# A nanobody against a halobacterial ArsR family regulator

How can a binder cover exposed hydrophobic side chains while also satisfying the charged and polar groups beside them? This site, on an ArsR family transcriptional regulator from Halobacteria, poses that problem: leucines, prolines and a tyrosine lie among glutamates, lysines and an asparagine. The structures and binding effects described here come from computational prediction, and none has been measured.

Target sequence: MSTSETVTSDTSPESGWEPVRELPPSAKLVAKVLEYNGSLTQSQLAEETLLPPRTVRYALSRLEEVGVVESRFSFADARKRIYSLTIE

Starting nanobody: QVKLEESGGGLVQAGGSLRLSCAASERTSSRSSTAWFRQAPGAEREFVAVIHLSVDITYYADSVKGRFTISRDNAKVTVYLQMNNLKREDTAVYFCAVNVRYRRGGLIRFSIYWGQGTQVTVSS

Folding the sequences together gives this model.
Amino acid sequence: MSTSETVTSDTSPESGWEPVRELPPSAKLVAKVLEYNGSLTQSQLAEETLLPPRTVRYALSRLEEVGVVESRFSFADARKRIYSLTIE
Amino acid sequence: QVKLEESGGGLVQAGGSLRLSCAASERTSSRSSTAWFRQAPGAEREFVAVIHLSVDITYYADSVKGRFTISRDNAKVTVYLQMNNLKREDTAVYFCAVNVRYRRGGLIRFSIYWGQGTQVTVSS
């Protein structure tokens, strides 16, 4: 264990959520809903947030861009993407 | 089974204000969102604003940002839309909607409940 040359500022309790602070409220809402539900499709996110579908897509794009959200294809339906938080 | 009742609509001159209310028949989860939509004659229903009850995150359509404010009471059964500096293009039927989460068969599901709408008419 290094006693003096760690980059401890990158491990703060809020470091995983910090990129979300700079994002629009739509992205914050999408991230919060994913925190509650674990993983959701775009249509489920639109229903849960009540945001317009294109606003959800934009929010997800912003969240993926900063590394807070990831997606995978559903085994049950490969045309659907499932989104989840990478943090917390 | 959740019933929503909008109220507060009416006729107002341009530049005026109205406050809409959306009352739910029962308390919804603090994790739910409540939103306002509007529909002008011949147009598709469009998003206006949303509030997430537990964290007070709000989001507004660009056309109303700075003029409209969405809020809620502490009991989380009534959501308001304060509409200031109203313009002719704000004329529409305004609907509130809420998502309701429930568990069925071990899965989390949700339904969106809509109110019947309240007319807002902005005259010159």

Residues are numbered sequentially along each chain, with no antibody numbering scheme. Substitutions are always in the binder. Each variant is made from the current lead and compared with it, beginning with the starting nanobody.

## CDR3 and the target's E48 and L50

R101L replaces an arginine that hydrogen-bonds to target N37 and lies against target E48, forming a salt bridge with it. Predicted binding drops. The variant has no reliable pose, plausibly because leucine can supply neither the charge nor the hydrogen bond.

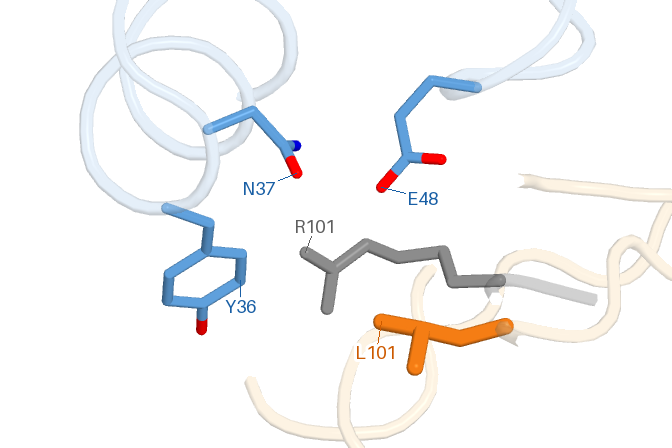
R101L near target Y36, N37 and E48, with the old side chain gray, the new one orange and target residues blue. These views use one predicted model apiece and draw its polar contacts as dashes; the discussion ignores those that don't recur across predictions.

V98K changes a valine that only grazes target L50. Modelled binding is greatly enhanced, and this variant becomes the current lead. The lysine also makes little contact, but binder N99 now packs against target L50. The benefit may be indirect, through the shape of CDR3 or a positive charge near an acidic surface.

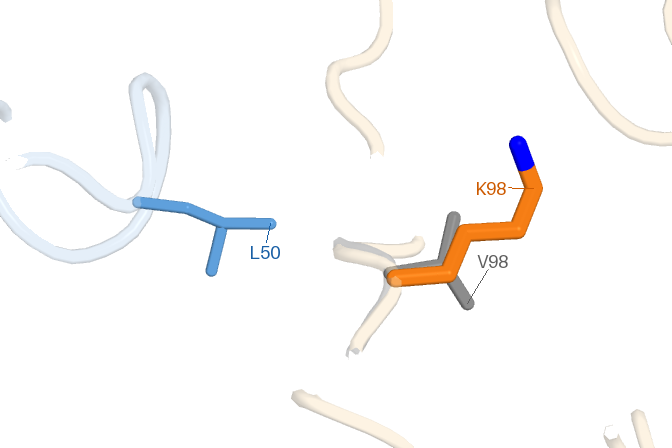
V98K beside target L50.

F110Y adds a hydroxyl to a ring that rests on target E48. The expected effect on affinity is detrimental. The tyrosine keeps that packing and hydrogen-bonds to E48, but binder N99 loses its hydrogen bond to the same glutamate and its contact with target L50. The new bond seems to come at the expense of better interactions.

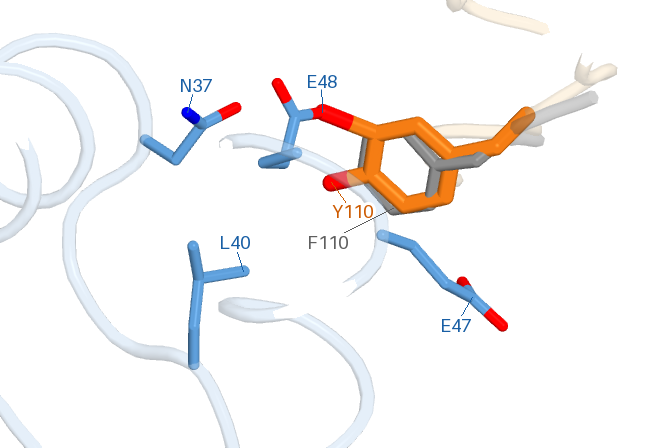
F110Y with target N37, L40, E47 and E48.

N99D alters an asparagine that hydrogen-bonds to the side chain and backbone of target E48 and packs against both E48 and L50. With this substitution, the nanobody is predicted to be a much weaker binder. No dependable pose emerges. Aspartate has nearly the same shape, but it lacks the amide donor and would probably repel the glutamate.

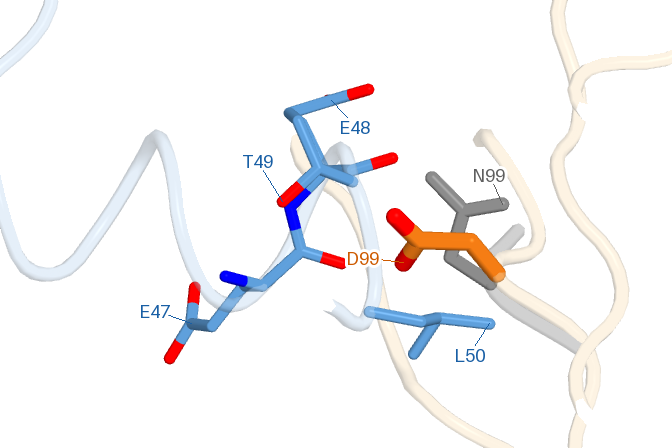
N99D laid onto the current lead's pose, with target E47, E48, T49 and L50.

A97Y puts a large ring in place of an alanine that scarcely reaches target L50. Computed binding falls sharply. The binder's placement becomes uncertain, suggesting that there is no room for tyrosine at the base of CDR3.

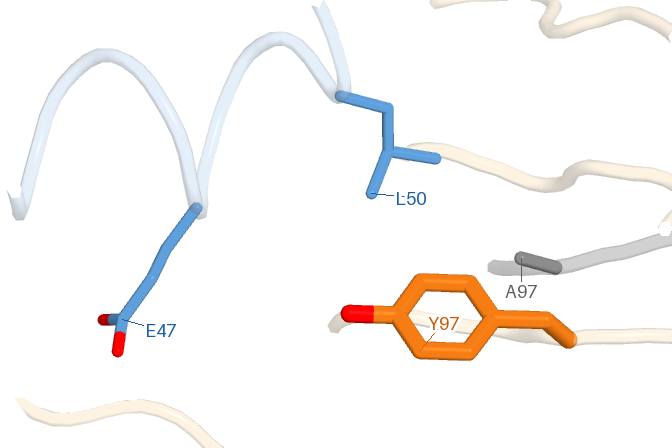
A97Y near target E47 and L50.

## CDR2 and the helix from target P25 to Y36

H52W enlarges a histidine that packs against target L29 and Y36. Predicted binding is greatly diminished. With no trustworthy pose to inspect, the likeliest explanation is that the indole is too bulky for the space against the helix.

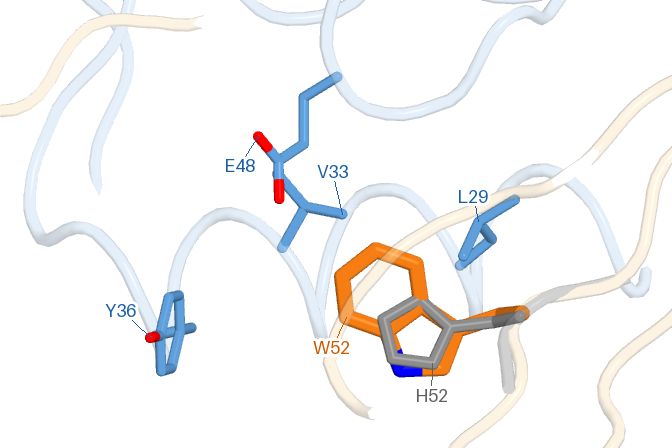
H52W with target L29, V33, Y36 and E48.

I57R replaces an isoleucine nestled against target P25, K28 and L29. The modelled effect on affinity is strongly detrimental, and the complex has no well-defined arrangement. Arginine probably fits this largely nonpolar patch poorly, and it would bring positive charge close to target K28 and K32.

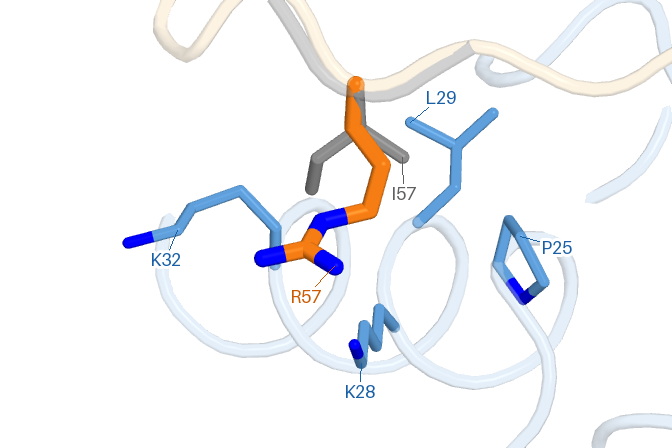
I57R laid onto the current lead's pose, with target P25, K28, L29 and K32.

I57Q puts a neutral amide against the same three target residues. The result is predicted to be a far weaker binder, again without a reliable pose. Charge repulsion therefore cannot be the whole explanation at this position, and lost hydrophobic packing is the more likely common cause.

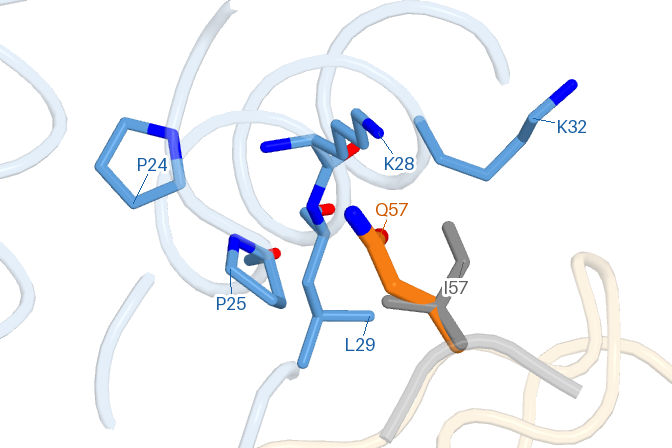
I57Q laid onto the current lead's pose, with target P24, P25, K28, L29 and K32.

## CDR1, CDR2 and the same helix

R31S shortens an arginine that lies against target Y36. Binding drops in the prediction. Serine makes no lasting target contact, and Y36 also loses its packing with binder H52 and its hydrogen bond with binder S54. Binder S33 and N99 gain hydrogen bonds to the target backbone at E48 and E47, respectively, but these apparently do not compensate.

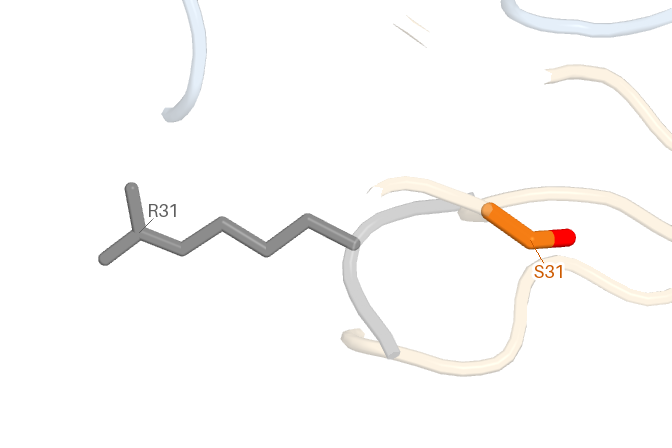
R31S, with the old binder laid onto the new pose and no target residue close enough to draw.

R31F offers an aromatic ring in place of that arginine on target Y36. Computed binding is much diminished. The rings do not stack: phenylalanine finds no stable contact, and the bond from binder S54 to Y36 disappears. The same backbone bonds form as with serine, and binder F110 reaches target E47, suggesting that the binder has shifted to a poorer fit.

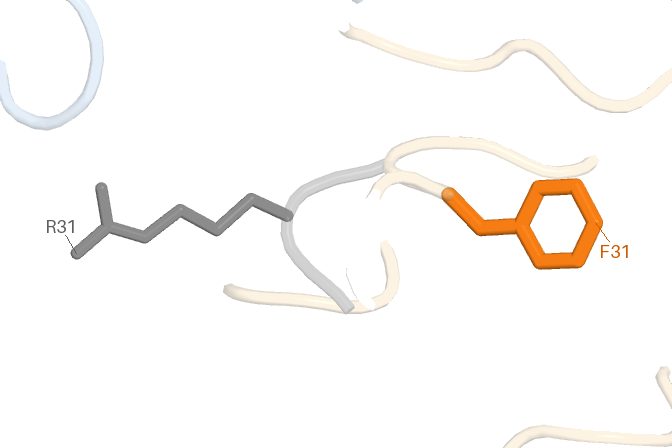
R31F, with the old binder laid onto the new pose and no target residue close enough to draw.

I57T swaps the isoleucine on target P25, K28 and L29 for a smaller residue that is also β-branched. The expected effect on affinity is severely detrimental. No convincing pose is found, so branching alone seems insufficient. Like arginine and glutamine, threonine puts a polar group where the target appears to prefer hydrocarbon.

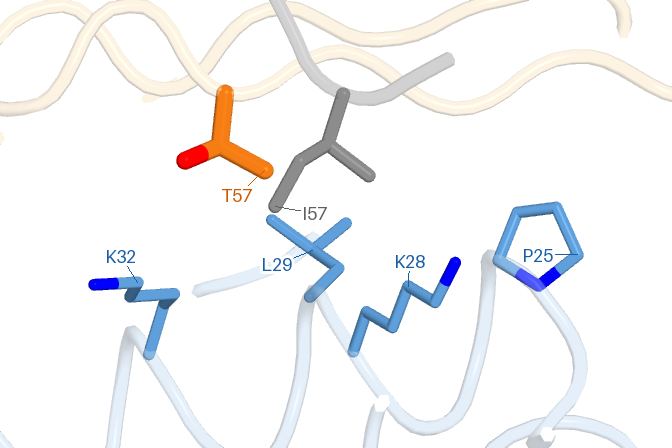
I57T with target P25, K28, L29 and K32.

## Around target L50 and Y36

A97V modestly enlarges the alanine at the edge of target L50. The nanobody becomes a weaker binder in the prediction. Valine does pack against L50, but binder N99 stops packing on target E48 and gains a hydrogen bond to the backbone of target E47. Even a little extra bulk seems to displace this neighbor.

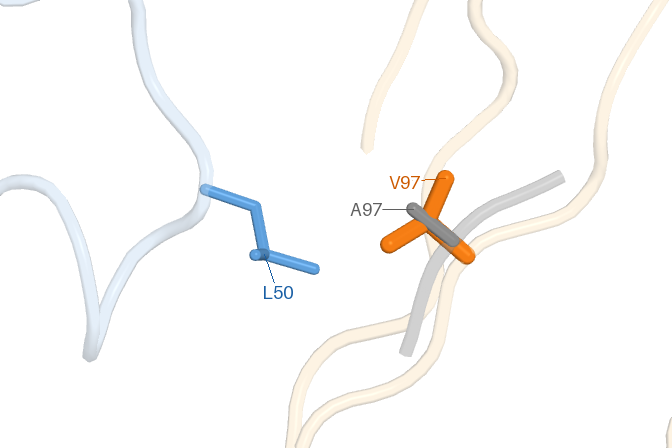
A97V beside target L50.

K98W replaces the current lead's lysine, which only brushes target L50. Modelled binding declines. Tryptophan makes no more contact than lysine, while binder N99 trades a hydrogen bond to target E48 for one to the E47 backbone. As with V98K, this position seems to act through its surroundings, though the contacts do not separate charge from shape.

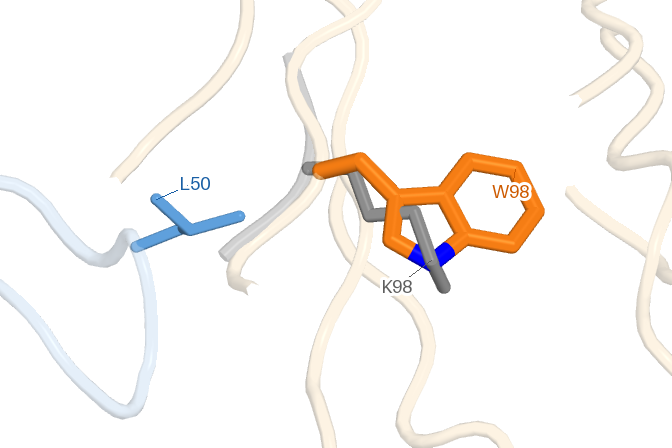
K98W beside target L50.

A35M lengthens an alanine that sits directly against target L50. Predicted binding is sharply diminished, and the binder has no dependable placement. The target's leucine probably occupies the space left by the small alanine, which methionine would fill.

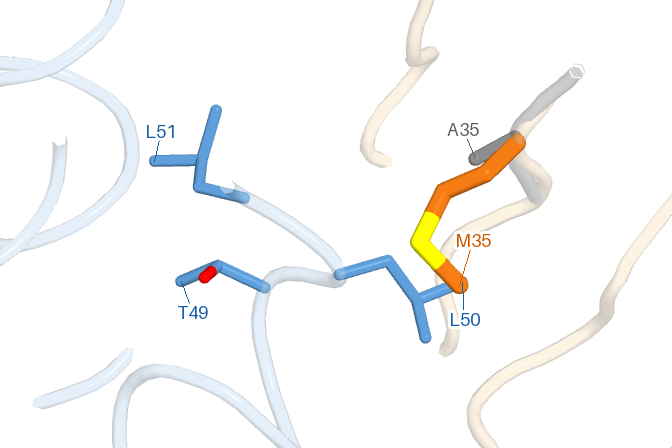
A35M laid onto the current lead's pose, with target T49, L50 and L51.

A97L tries a longer aliphatic side chain at the alanine bordering target L50. The computed effect on affinity is strongly detrimental. Leucine packs on L50, but binder I112 loses its own contact there. Binder N99 gives up packing and a hydrogen bond with target E48, gaining a bond to the E47 backbone. Valine, leucine and tyrosine together suggest that crowding here costs more than added contact returns.

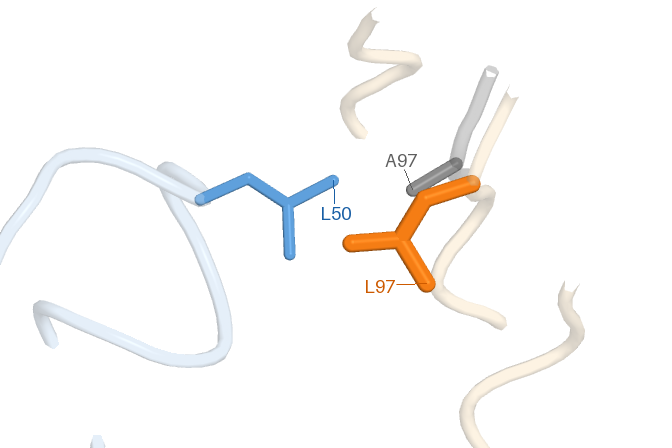
A97L beside target L50.

R31M replaces the arginine on target Y36 with a flexible, uncharged chain. The variant is expected to be a much weaker binder. Methionine keeps contact with Y36, yet binder H52 no longer packs on that tyrosine and binder S54 no longer bonds to it. Touching Y36 is apparently not enough. Arginine may help organize the nearby loops, although the contacts do not show why serine is less costly than methionine or phenylalanine.

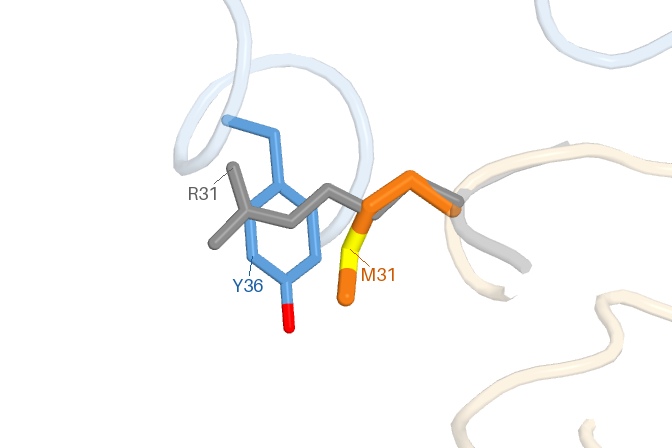
R31M beside target Y36.

N99F puts a phenyl ring in place of the asparagine that hydrogen-bonds to target E48 and packs on E48 and L50. Predicted binding falls steeply, with no reliable pose. Phenylalanine is much larger and, like aspartate, cannot donate a side-chain hydrogen bond, which points to a need for a compact donor.

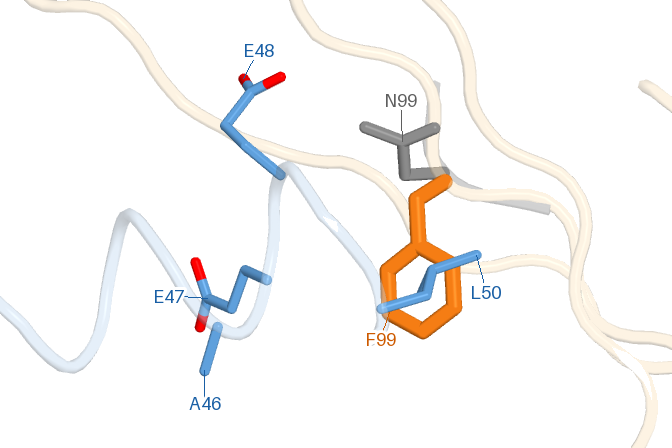
N99F laid onto the current lead's pose, with target A46, E47, E48 and L50.

T34V exchanges a hydroxyl for a methyl group on a threonine that hardly touches target L50. Modelled binding is enhanced, and this variant becomes the current lead. Valine also stays at the margin of L50. Binder H52 takes over from binder S54 in hydrogen-bonding to target Y36, and binder S33 stops packing on L50. This position usually faces a nanobody's core, so valine may support the loops better from within.

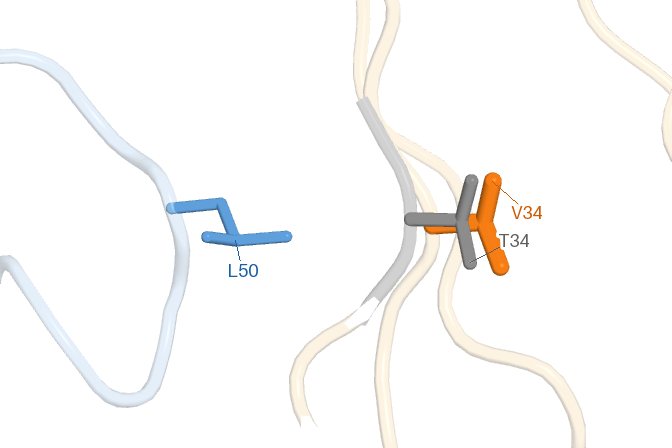
T34V beside target L50.

## What the target wants from a binder

The best design overall carries T34V/V98K. It is predicted to bind far better than the starting nanobody, with moderate confidence in the modelled interface.

Final sequence: QVKLEESGGGLVQAGGSLRLSCAASERTSSRSSVAWFRQAPGAEREFVAVIHLSVDITYYADSVKGRFTISRDNAKVTVYLQMNNLKREDTAVYFCAKNVRYRRGGLIRFSIYWGQGTQVTVSS

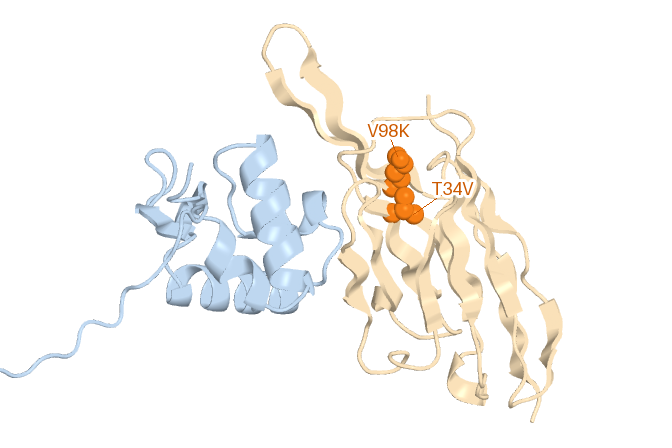
The whole final complex, with the target pale blue, the binder pale orange and the side chains that differ from the start shown as orange spheres.

Along the target's helix, the predictions favor hydrophobic I57 on target P25, K28 and L29, compact H52 against target L29 and Y36, and R31 beside Y36. Binder V50 also covers target L29, Y59 meets target S26, L51 and T55, and F47 rests on target P52, though these three binder positions remain untested.

At the polar patch, they favor the neutral donor N99 for target E48, R101 for hydrogen bonding to target N37, and F110, without a hydroxyl, packed against both. Target L50 appears to need room, which the small binder residues A35 and A97 provide while N99 and I112 pack against it. Binder K98 and V34 seem to help indirectly, since neither makes much target contact.

The predictions argue against polar side chains at binder position 57, added bulk at 35, 52 or 97, an acid or a large ring at 99, and giving up the arginines at 31 and 101. They also disfavor gaining a new contact when it disturbs the existing ones around target E48 and Y36.